# Recognition of a DUF3859 domain by a minibinder

A protein surface built largely of β-strands and loops confronts a partner with mixed chemistry. Nonpolar side chains gain from being covered, while polar groups give up water at a cost that new hydrogen bonds or salt bridges must repay. This was the problem posed to a 65-residue minibinder by a DUF3859 domain-containing protein from Xanthocytophaga. Every structure and binding effect described here was computed, and none was measured.

The target sequence: MNLYRRIKRLLLIEKEFTVALGEYGILDINLQSDDYVKIIDTTLLNGYRHEAKDKYDPAFLNNTDQIKAEIGTSFGISFYFLVNNSHREVDIEVTLRILHPEMTNPLTRMSATSQTDTFIYTTPYYQYMHVTFEHEYELVKGQWTFQVWKNSELVIEKIFEII

The starting binder: MRFYFVARNFKRIIVIELSDGTRIFIMINDDDVQVKVMKDGRSYSLEVPKSDIEKIISFLREVLS

This is the structural model for those sequences.
Amino acid sequence: MNLYRRIKRLLLIEKEFTVALGEYGILDINLQSDDYVKIIDTTLLNGYRHEAKDKYDPAFLNNTDQIKAEIGTSFGISFYFLVNNSHREVDIEVTLRILHPEMTNPLTRMSATSQTDTFIYTTPYYQYMHVTFEHEYELVKGQWTFQVWKNSELVIEKIFEII
Amino acid sequence: MRFYFVARNFKRIIVIELSDGTRIFIMINDDDVQVKVMKDGRSYSLEVPKSDIEKIISFLREVLS
């Protein structure tokens, strides 16, 4: 019945995009493997970042939001963006932010409470957002908040406790 | 703090949510298909080359015809 379907559509509001948390917790990350490239960036607290090569799919070893402050521990989230009811490719501006207690690089004396990066991603995609503790000054206990922003709207937030 | 951001673009992502909250992901790229199942805070992942999937499909079509 055409009228029934039209009324049903008016009562059922379909969102254009799906943005949702996938997994969270401890990751099996090996930054020394051939899966990573080190990118020098002097604007960052430690002067560099790592970027994974294509076809990267790390495993979550433990779904926990309680993280021990230890060198070599990797933790974070995964999330995904797609256009609902379509496989259409759409470019989306995404801002990724990590908030953490103040940490200070003893060599540069630079301090930070967050890191924020903005990217353009083409849907559909599945993404990992994670931290690996590499230096003693990074082992700051307390609340670490992972945020995903679509344009100016906070769409994903996950809080970890570093103990 | 080290590294934050790893993105993998797919040609298609299909997400199926079951009534018990289980989520099944079928993520298709150029050379392979990745399947994830998320249930009770755990996940299981399998990545299979498309050529292997195509062999399975061909076999099933033959058997079912």

The starting binder could not be placed reliably on the target. Each round altered the running best and was compared with it.

## An outer loop and the binder's first strand

In round 1, what Gly41Asp did to predicted binding was essentially nothing. The new aspartate, in a binder loop, touched the target's Asn63, but the starting design offered no dependable geometry for comparison. Glycine stayed.

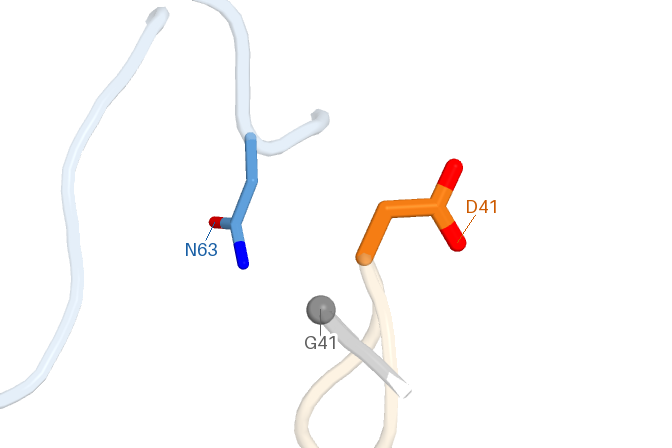
Gly41Asp near the target's Asn63, with the old side chain in gray, the new one in orange and target residues in blue, as in all the close-ups. Only one of the repeated predictions is pictured each time, with dashes for its possible hydrogen bonds; only those that persist from model to model count as bonds in the text.

Round 2 tested Phe5Tyr, and the computed verdict was an improved binder. The complex now had a definite arrangement, with Tyr5 of the first strand lying against the target's Leu96, Ile98, Gln115, Phe119 and Met129 and hydrogen bonding to Asp117. Tyrosine plausibly suited this mixed patch because its ring covered nonpolar side chains while its hydroxyl, which phenylalanine lacks, served the carboxylate. The variant became the running best.

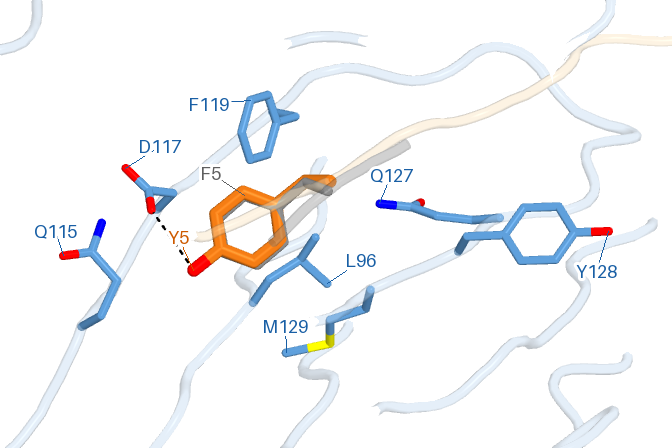
Phe5Tyr among the target's Leu96, Gln115, Asp117, Phe119 and Met129.

If Arg8Trp/Lys11Val were made, round 3 predicted, binding would be severely compromised. Arg8 had rested against the target's Lys55 and Tyr56 and paired through its backbone with Tyr126, whereas Lys11 had only grazed His87 and Pro124. The variant had no well-defined position on the target and was dropped. Arg8 had more contact to lose, but this round could not separate the two substitutions.

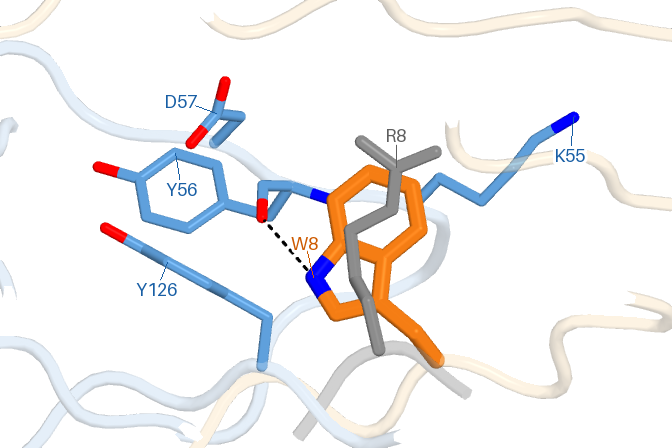
Arg8Trp beside the target's Lys55, Tyr56, Asp57 and Tyr126.

For Tyr4Val, in round 4, predicted affinity rose. Valine kept the contacts with the target's Tyr36 and His130, including backbone hydrogen bonding to the latter, and gave up His50. Nearby, the binder's Arg2 left Tyr48 and gained a backbone hydrogen bond to Glu134, while Ala7 reached Tyr125. A compact β-branched residue favors an extended backbone and may have let the strand settle better. Val4 was carried forward.

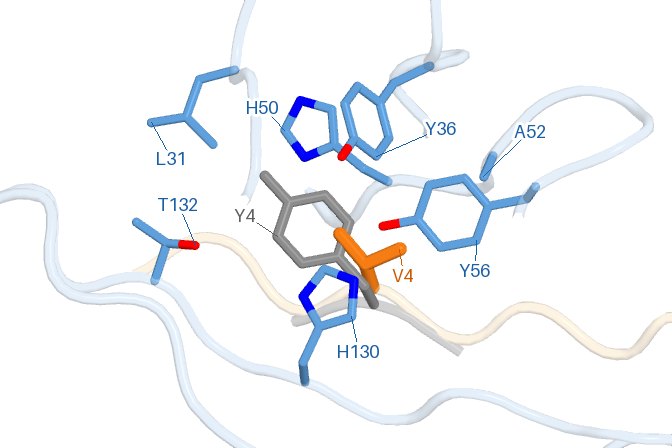
Tyr4Val with the target's Tyr36, His50 and His130.

In round 5, Arg8Tyr was expected to weaken the complex greatly. Arginine had touched the target's Lys55 and paired with the backbone of Tyr126, and with tyrosine the binding mode again became uncertain. Both aromatic replacements had now fared badly, this one unaccompanied, suggesting that the position needed arginine's flexible reach or its charge. Arg8 remained.

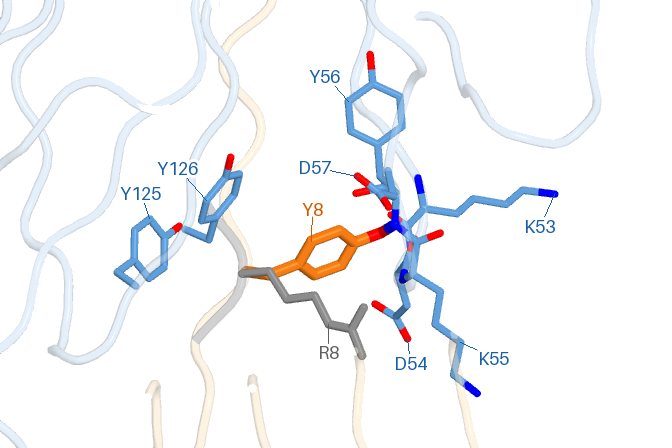
Arg8Tyr near the target's Lys55, Tyr56, Asp57 and Tyr126.

## The turn and the second strand

In round 6, what Ile13Trp did to modelled binding was to reduce it sharply. Ile13, on the binder's second strand, had nestled against the target's Leu82, Pro124 and Tyr125. No convincing complex emerged with tryptophan, perhaps because the space suited a compact aliphatic group and could not take an indole. The substitution was discarded.

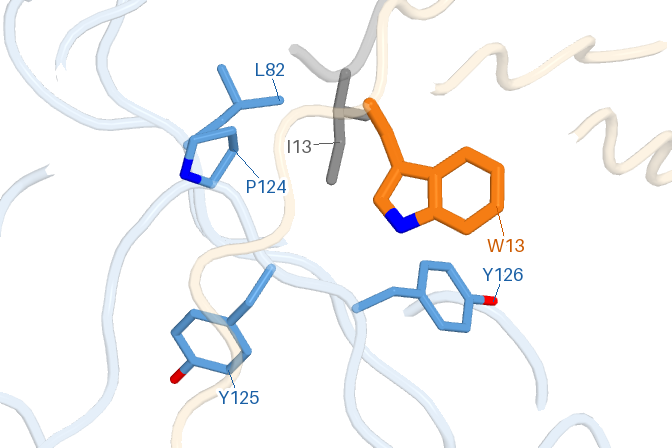
Ile13Trp, with the variant laid onto the earlier design's pose, beside the target's Leu82, Pro124, Tyr125 and Tyr126.

Round 7 tested Phe10Met, and the computed verdict was a badly impaired binder. Phe10, in the turn between the first two strands, had hydrogen bonded through its backbone to the target's Pro124. Methionine lost that bond and lay against Tyr125 and Gln127. The binder's Lys11 gained a salt bridge to Asp57 and Met1 reached Gln115, but Tyr5 lost its Gln115 hydrogen bond and Met129 contact, and Ala7 left Tyr121. Such scattered changes suggested that the whole strand had shifted. Phenylalanine was retained.

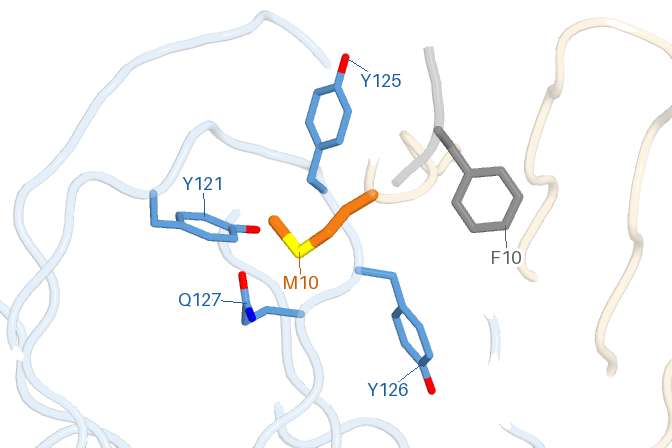
Phe10Met, with the old binder laid onto the new pose, near the target's Tyr121, Tyr125, Tyr126 and Gln127.

If Asn9Lys were made, according to round 8, binding would probably be improved. Asn9, at the end of the first strand, had hydrogen bonded to the backbone of the target's Thr122 and Pro124. Lysine instead lay along Thr122, Thr123 and Pro124 and formed a salt bridge with Glu89. Its length and charge apparently outweighed the lost hydrogen bonds and a lost contact between the binder's Met38 and Tyr126. Lys9 joined the running best.

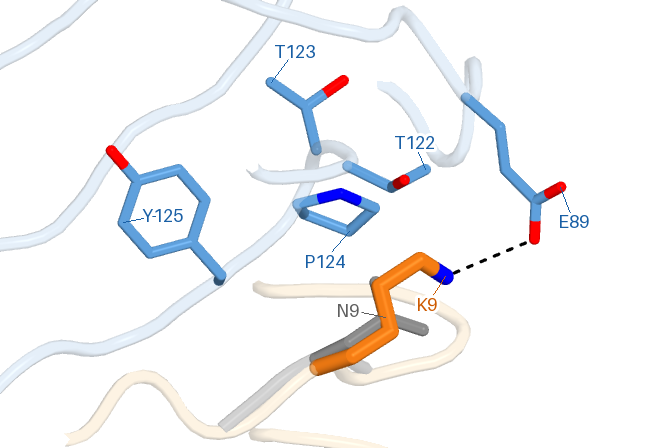
Asn9Lys with the target's Glu89, Thr122, Thr123 and Pro124.

## The fourth strand

For Gln34Tyr, in round 9, predicted affinity stayed level. Tyrosine preserved glutamine's hydrogen bond to the target's Asp57 and added contact with that residue, while the binder's Lys36 lost its hydrogen bond to Tyr128. Either donor seemed adequate, and Gln34 was kept.

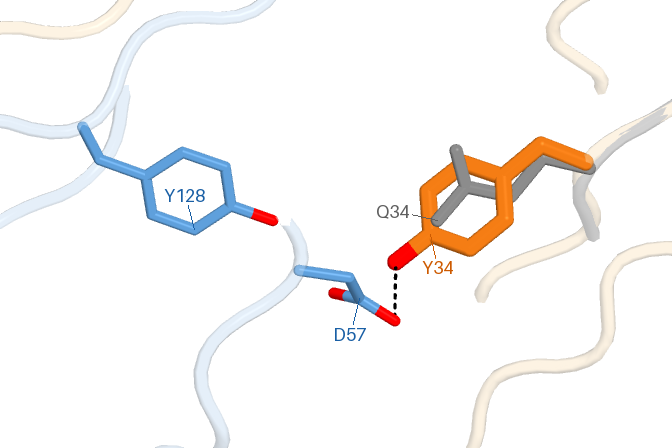
Gln34Tyr near the target's Asp57 and Tyr128.

In round 10, Asp32Tyr was expected to leave the complex about as stable as before. The salt bridge to the target's Lys55 disappeared and tyrosine found no lasting partner, although the binder's Arg2 gained a hydrogen bond to His50. The ion pair may have been worth little, as is common where water competes. The substitution was not adopted.

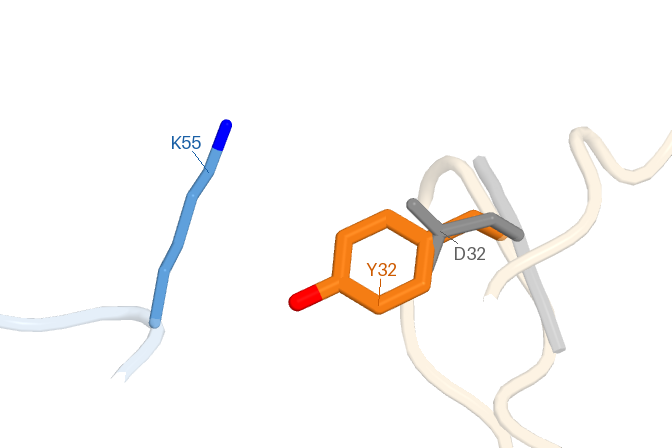
Asp32Tyr and the target's Lys55.

## Along the first two strands

In round 11, Val4Ile did essentially nothing to predicted binding. Isoleucine kept valine's contacts with the target's Tyr36 and His130 and also reached His50, as tyrosine once had. The His50 contact thus seemed to matter less than a β-branched shape. Valine stayed.

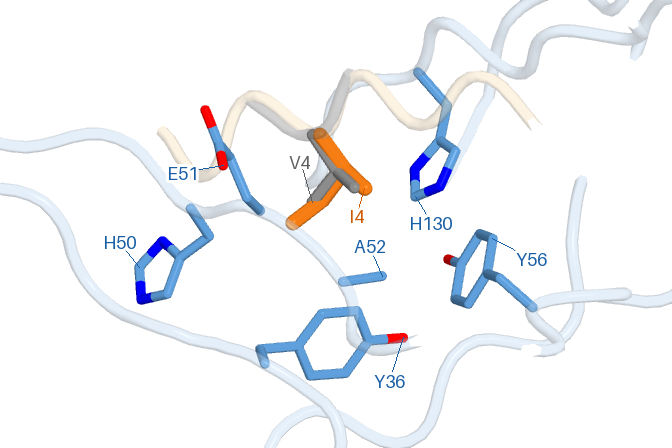
Val4Ile with the target's Tyr36, His50 and His130.

Round 12 tested Ile13Arg, and the modelled verdict was a severely impaired binder. Isoleucine's fit against the target's Leu82, Pro124 and Tyr125 gave way to an unresolved complex. Arginine, like tryptophan, is larger than isoleucine, and it also brought charge to a mostly nonpolar patch. Both results pointed to a need for a modest hydrophobic side chain, and Ile13 remained.

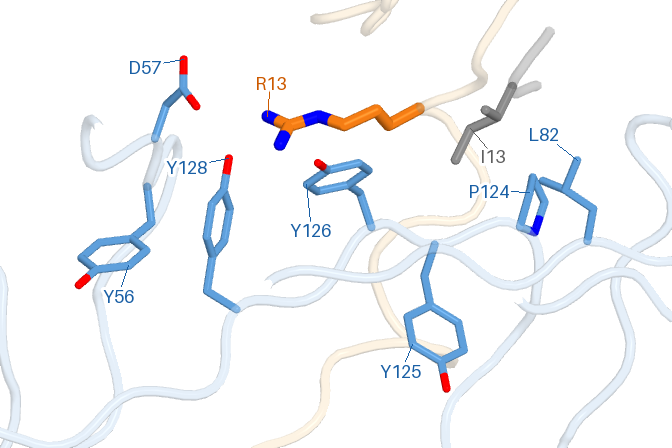
Ile13Arg, with the variant laid onto the earlier design's pose, near the target's Leu82, Pro124 and Tyr125.

If Ala7Asn were made, round 13 indicated, binding would probably be untouched. Both residues met the target's Tyr121 and Tyr125, and asparagine turned a simple contact with Gln127 into a hydrogen bond. Elsewhere, the binder's Arg23 bonded to Tyr80 and Met38 regained Tyr126, while Lys36 lost its bond to Tyr128. The new polar interactions may merely have repaid the cost of shedding water. Alanine was retained.

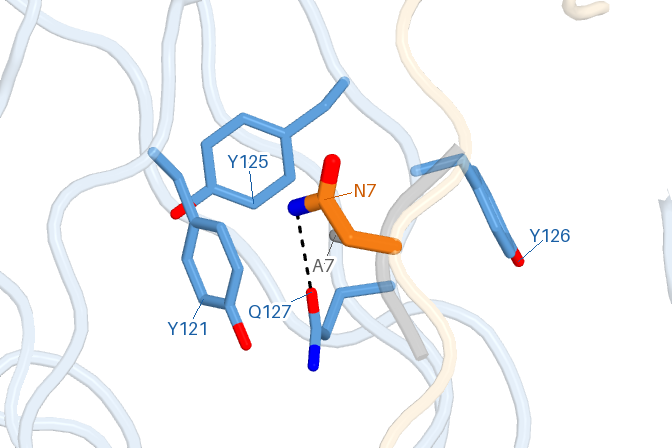
Ala7Asn among the target's Tyr121, Tyr125 and Gln127.

For Val6Ala, in round 14, computed affinity held steady. Alanine no longer rested against the target's Tyr128 but kept the backbone pairing with it, along with the Ala52 and Tyr56 contacts. The binder's Tyr5 gained a backbone hydrogen bond with Ala52. The main chain appeared to do much of the work here, and Val6 stayed.

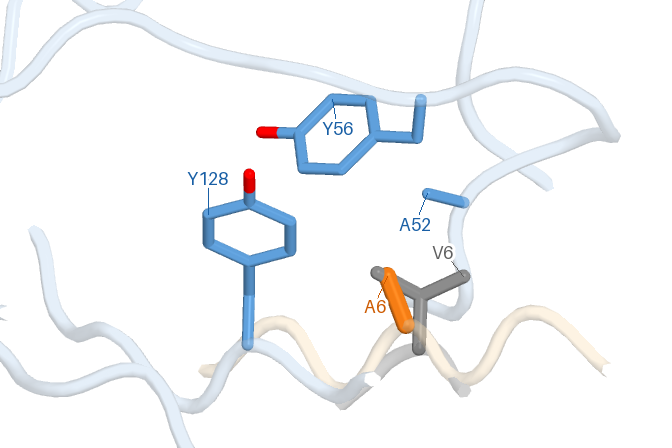
Val6Ala with the target's Ala52, Tyr56 and Tyr128.

In round 15, Arg12Gln was expected to leave the complex essentially unchanged. Either side chain leaned on the target's His87, so positive charge seemed unnecessary at this point on the second strand. Arginine was kept.

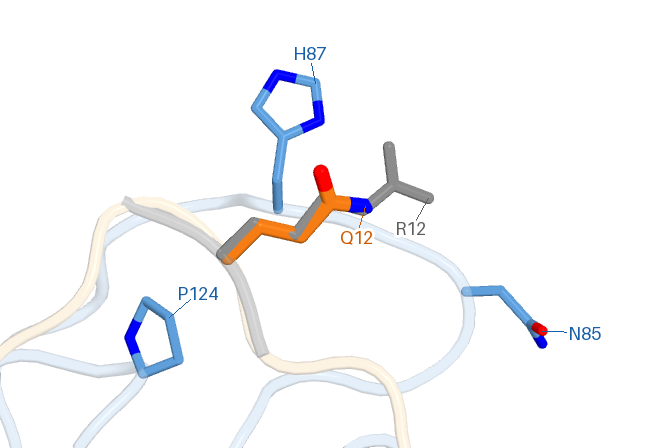
Arg12Gln near the target's Asn85, His87 and Pro124.

## The surface around the target's Tyr80

In round 16, what Val15Pro/Phe25Ile did to predicted binding was to improve it. Pro15, on the second strand, kept valine's contact with the target's Tyr80 and added Leu82. Ile25, on the third, stayed against Tyr80 but gave up Tyr126. The binder's Phe10 now met Tyr126, Ile13 reached Tyr80, and Lys36 touched Glu23. The nonpolar groups may have fitted together more closely, an intriguing result given that proline often disrupts strands. Neither substitution could be credited alone, and both were carried forward.

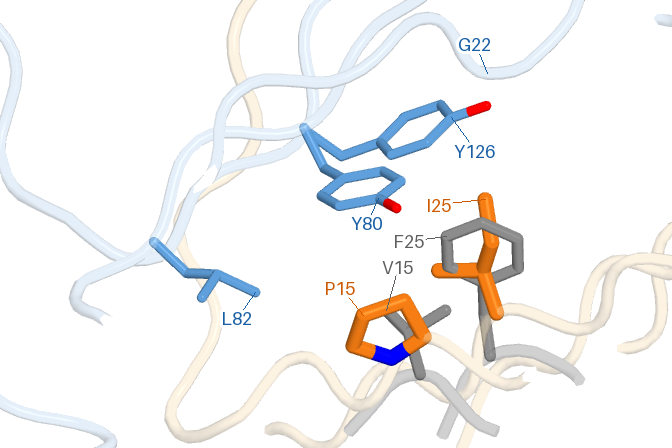
Val15Pro/Phe25Ile with the target's Gly22, Tyr80, Leu82 and Tyr126.

## The paired strand and its neighbor

Round 17 tested Val6Ala on the updated running best, and the computed verdict was an equivalent binder. Alanine retained the contacts with the target's Ala52 and Tyr56 and the backbone pairing with Tyr128, against which it now also rested. The binder's Tyr5 again paired with Ala52 but lost Ile98, and Arg8 lost a hydrogen bond to the Tyr56 backbone. These changes apparently balanced, and valine remained.

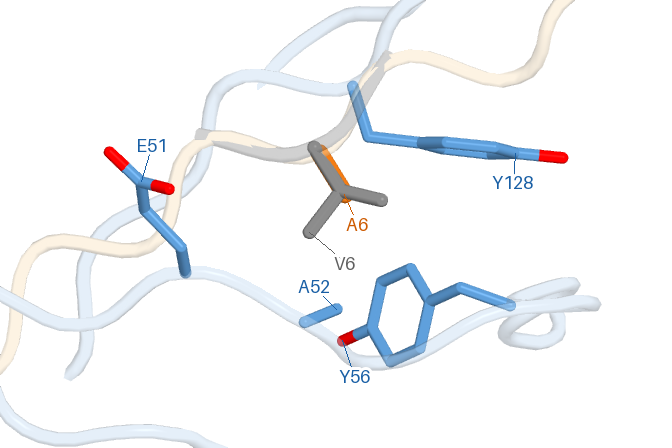
Val6Ala beside the target's Glu51, Ala52, Tyr56 and Tyr128.

If Phe3Val were made, round 18 predicted, binding would be little affected. Valine kept the backbone hydrogen bond with the target's His50 and the Gln115 contact, but lost Ile98, Val131 and Trp144. The binder's Met1 also left Met103, Tyr5 left Ile98, and Arg2 lost its salt bridge to Glu134. The contacts did not explain why so much could go at no evident cost. Phe3 was kept.

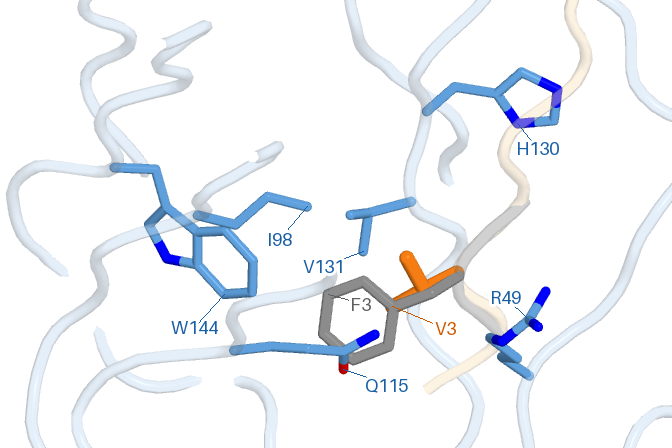
Phe3Val among the target's Ile98, Gln115, Val131 and Trp144.

For Arg12Ala, in round 19, predicted affinity stayed level. Even alanine reached the target's His87, suggesting that the rest of the arginine contributed little. The running best was unchanged.

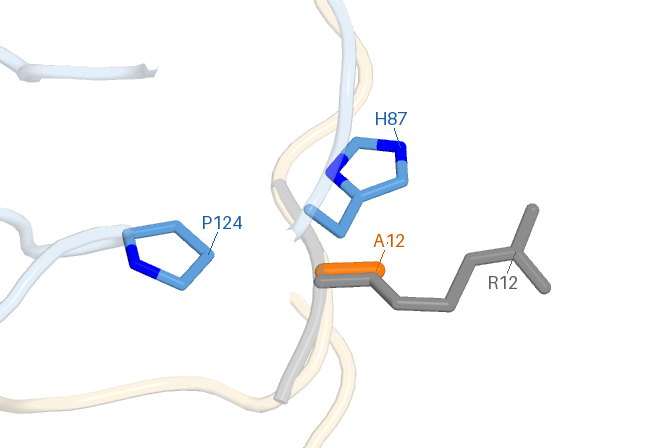
Arg12Ala near the target's His87 and Pro124.

## The assembled interface

The best design overall carried Tyr4Val/Phe5Tyr/Asn9Lys/Val15Pro/Phe25Ile. It was predicted to bind far better than the starting design, through a confidently modelled interface.

Its sequence: MRFVYVARKFKRIIPIELSDGTRIIIMINDDDVQVKVMKDGRSYSLEVPKSDIEKIISFLREVLS

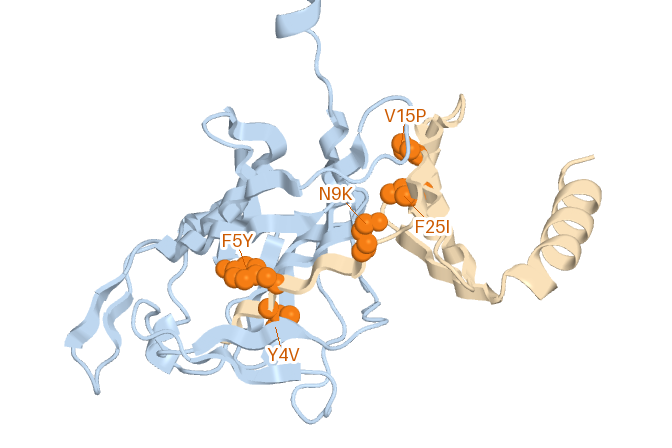
The whole final complex, with the target in pale blue, the binder in pale orange and the side chains that differ from the start as orange spheres.

The predictions favored a binder whose first strand paired with the target's backbone, at His50 on one side and at Tyr126, Tyr128, His130 and Thr132 on the other. Along that strand they favored a β-branched residue at binder position 4, tyrosine at 5 to cover a nonpolar patch and bond to the target's Asp117, arginine at 8, and lysine at 9 to reach the target's Glu89. Beyond it, they favored phenylalanine at 10, isoleucine at 13, and the pair Pro15 and Ile25 against the target's surface around Tyr80 and Leu82.

Binder positions 3, 6, 7, 12, 32, 34 and 41 tolerated the substitutions tried, without predicted gain. The changes to avoid, by these predictions, were aromatic residues at 8, methionine at 10, and bulky or positively charged side chains at 13.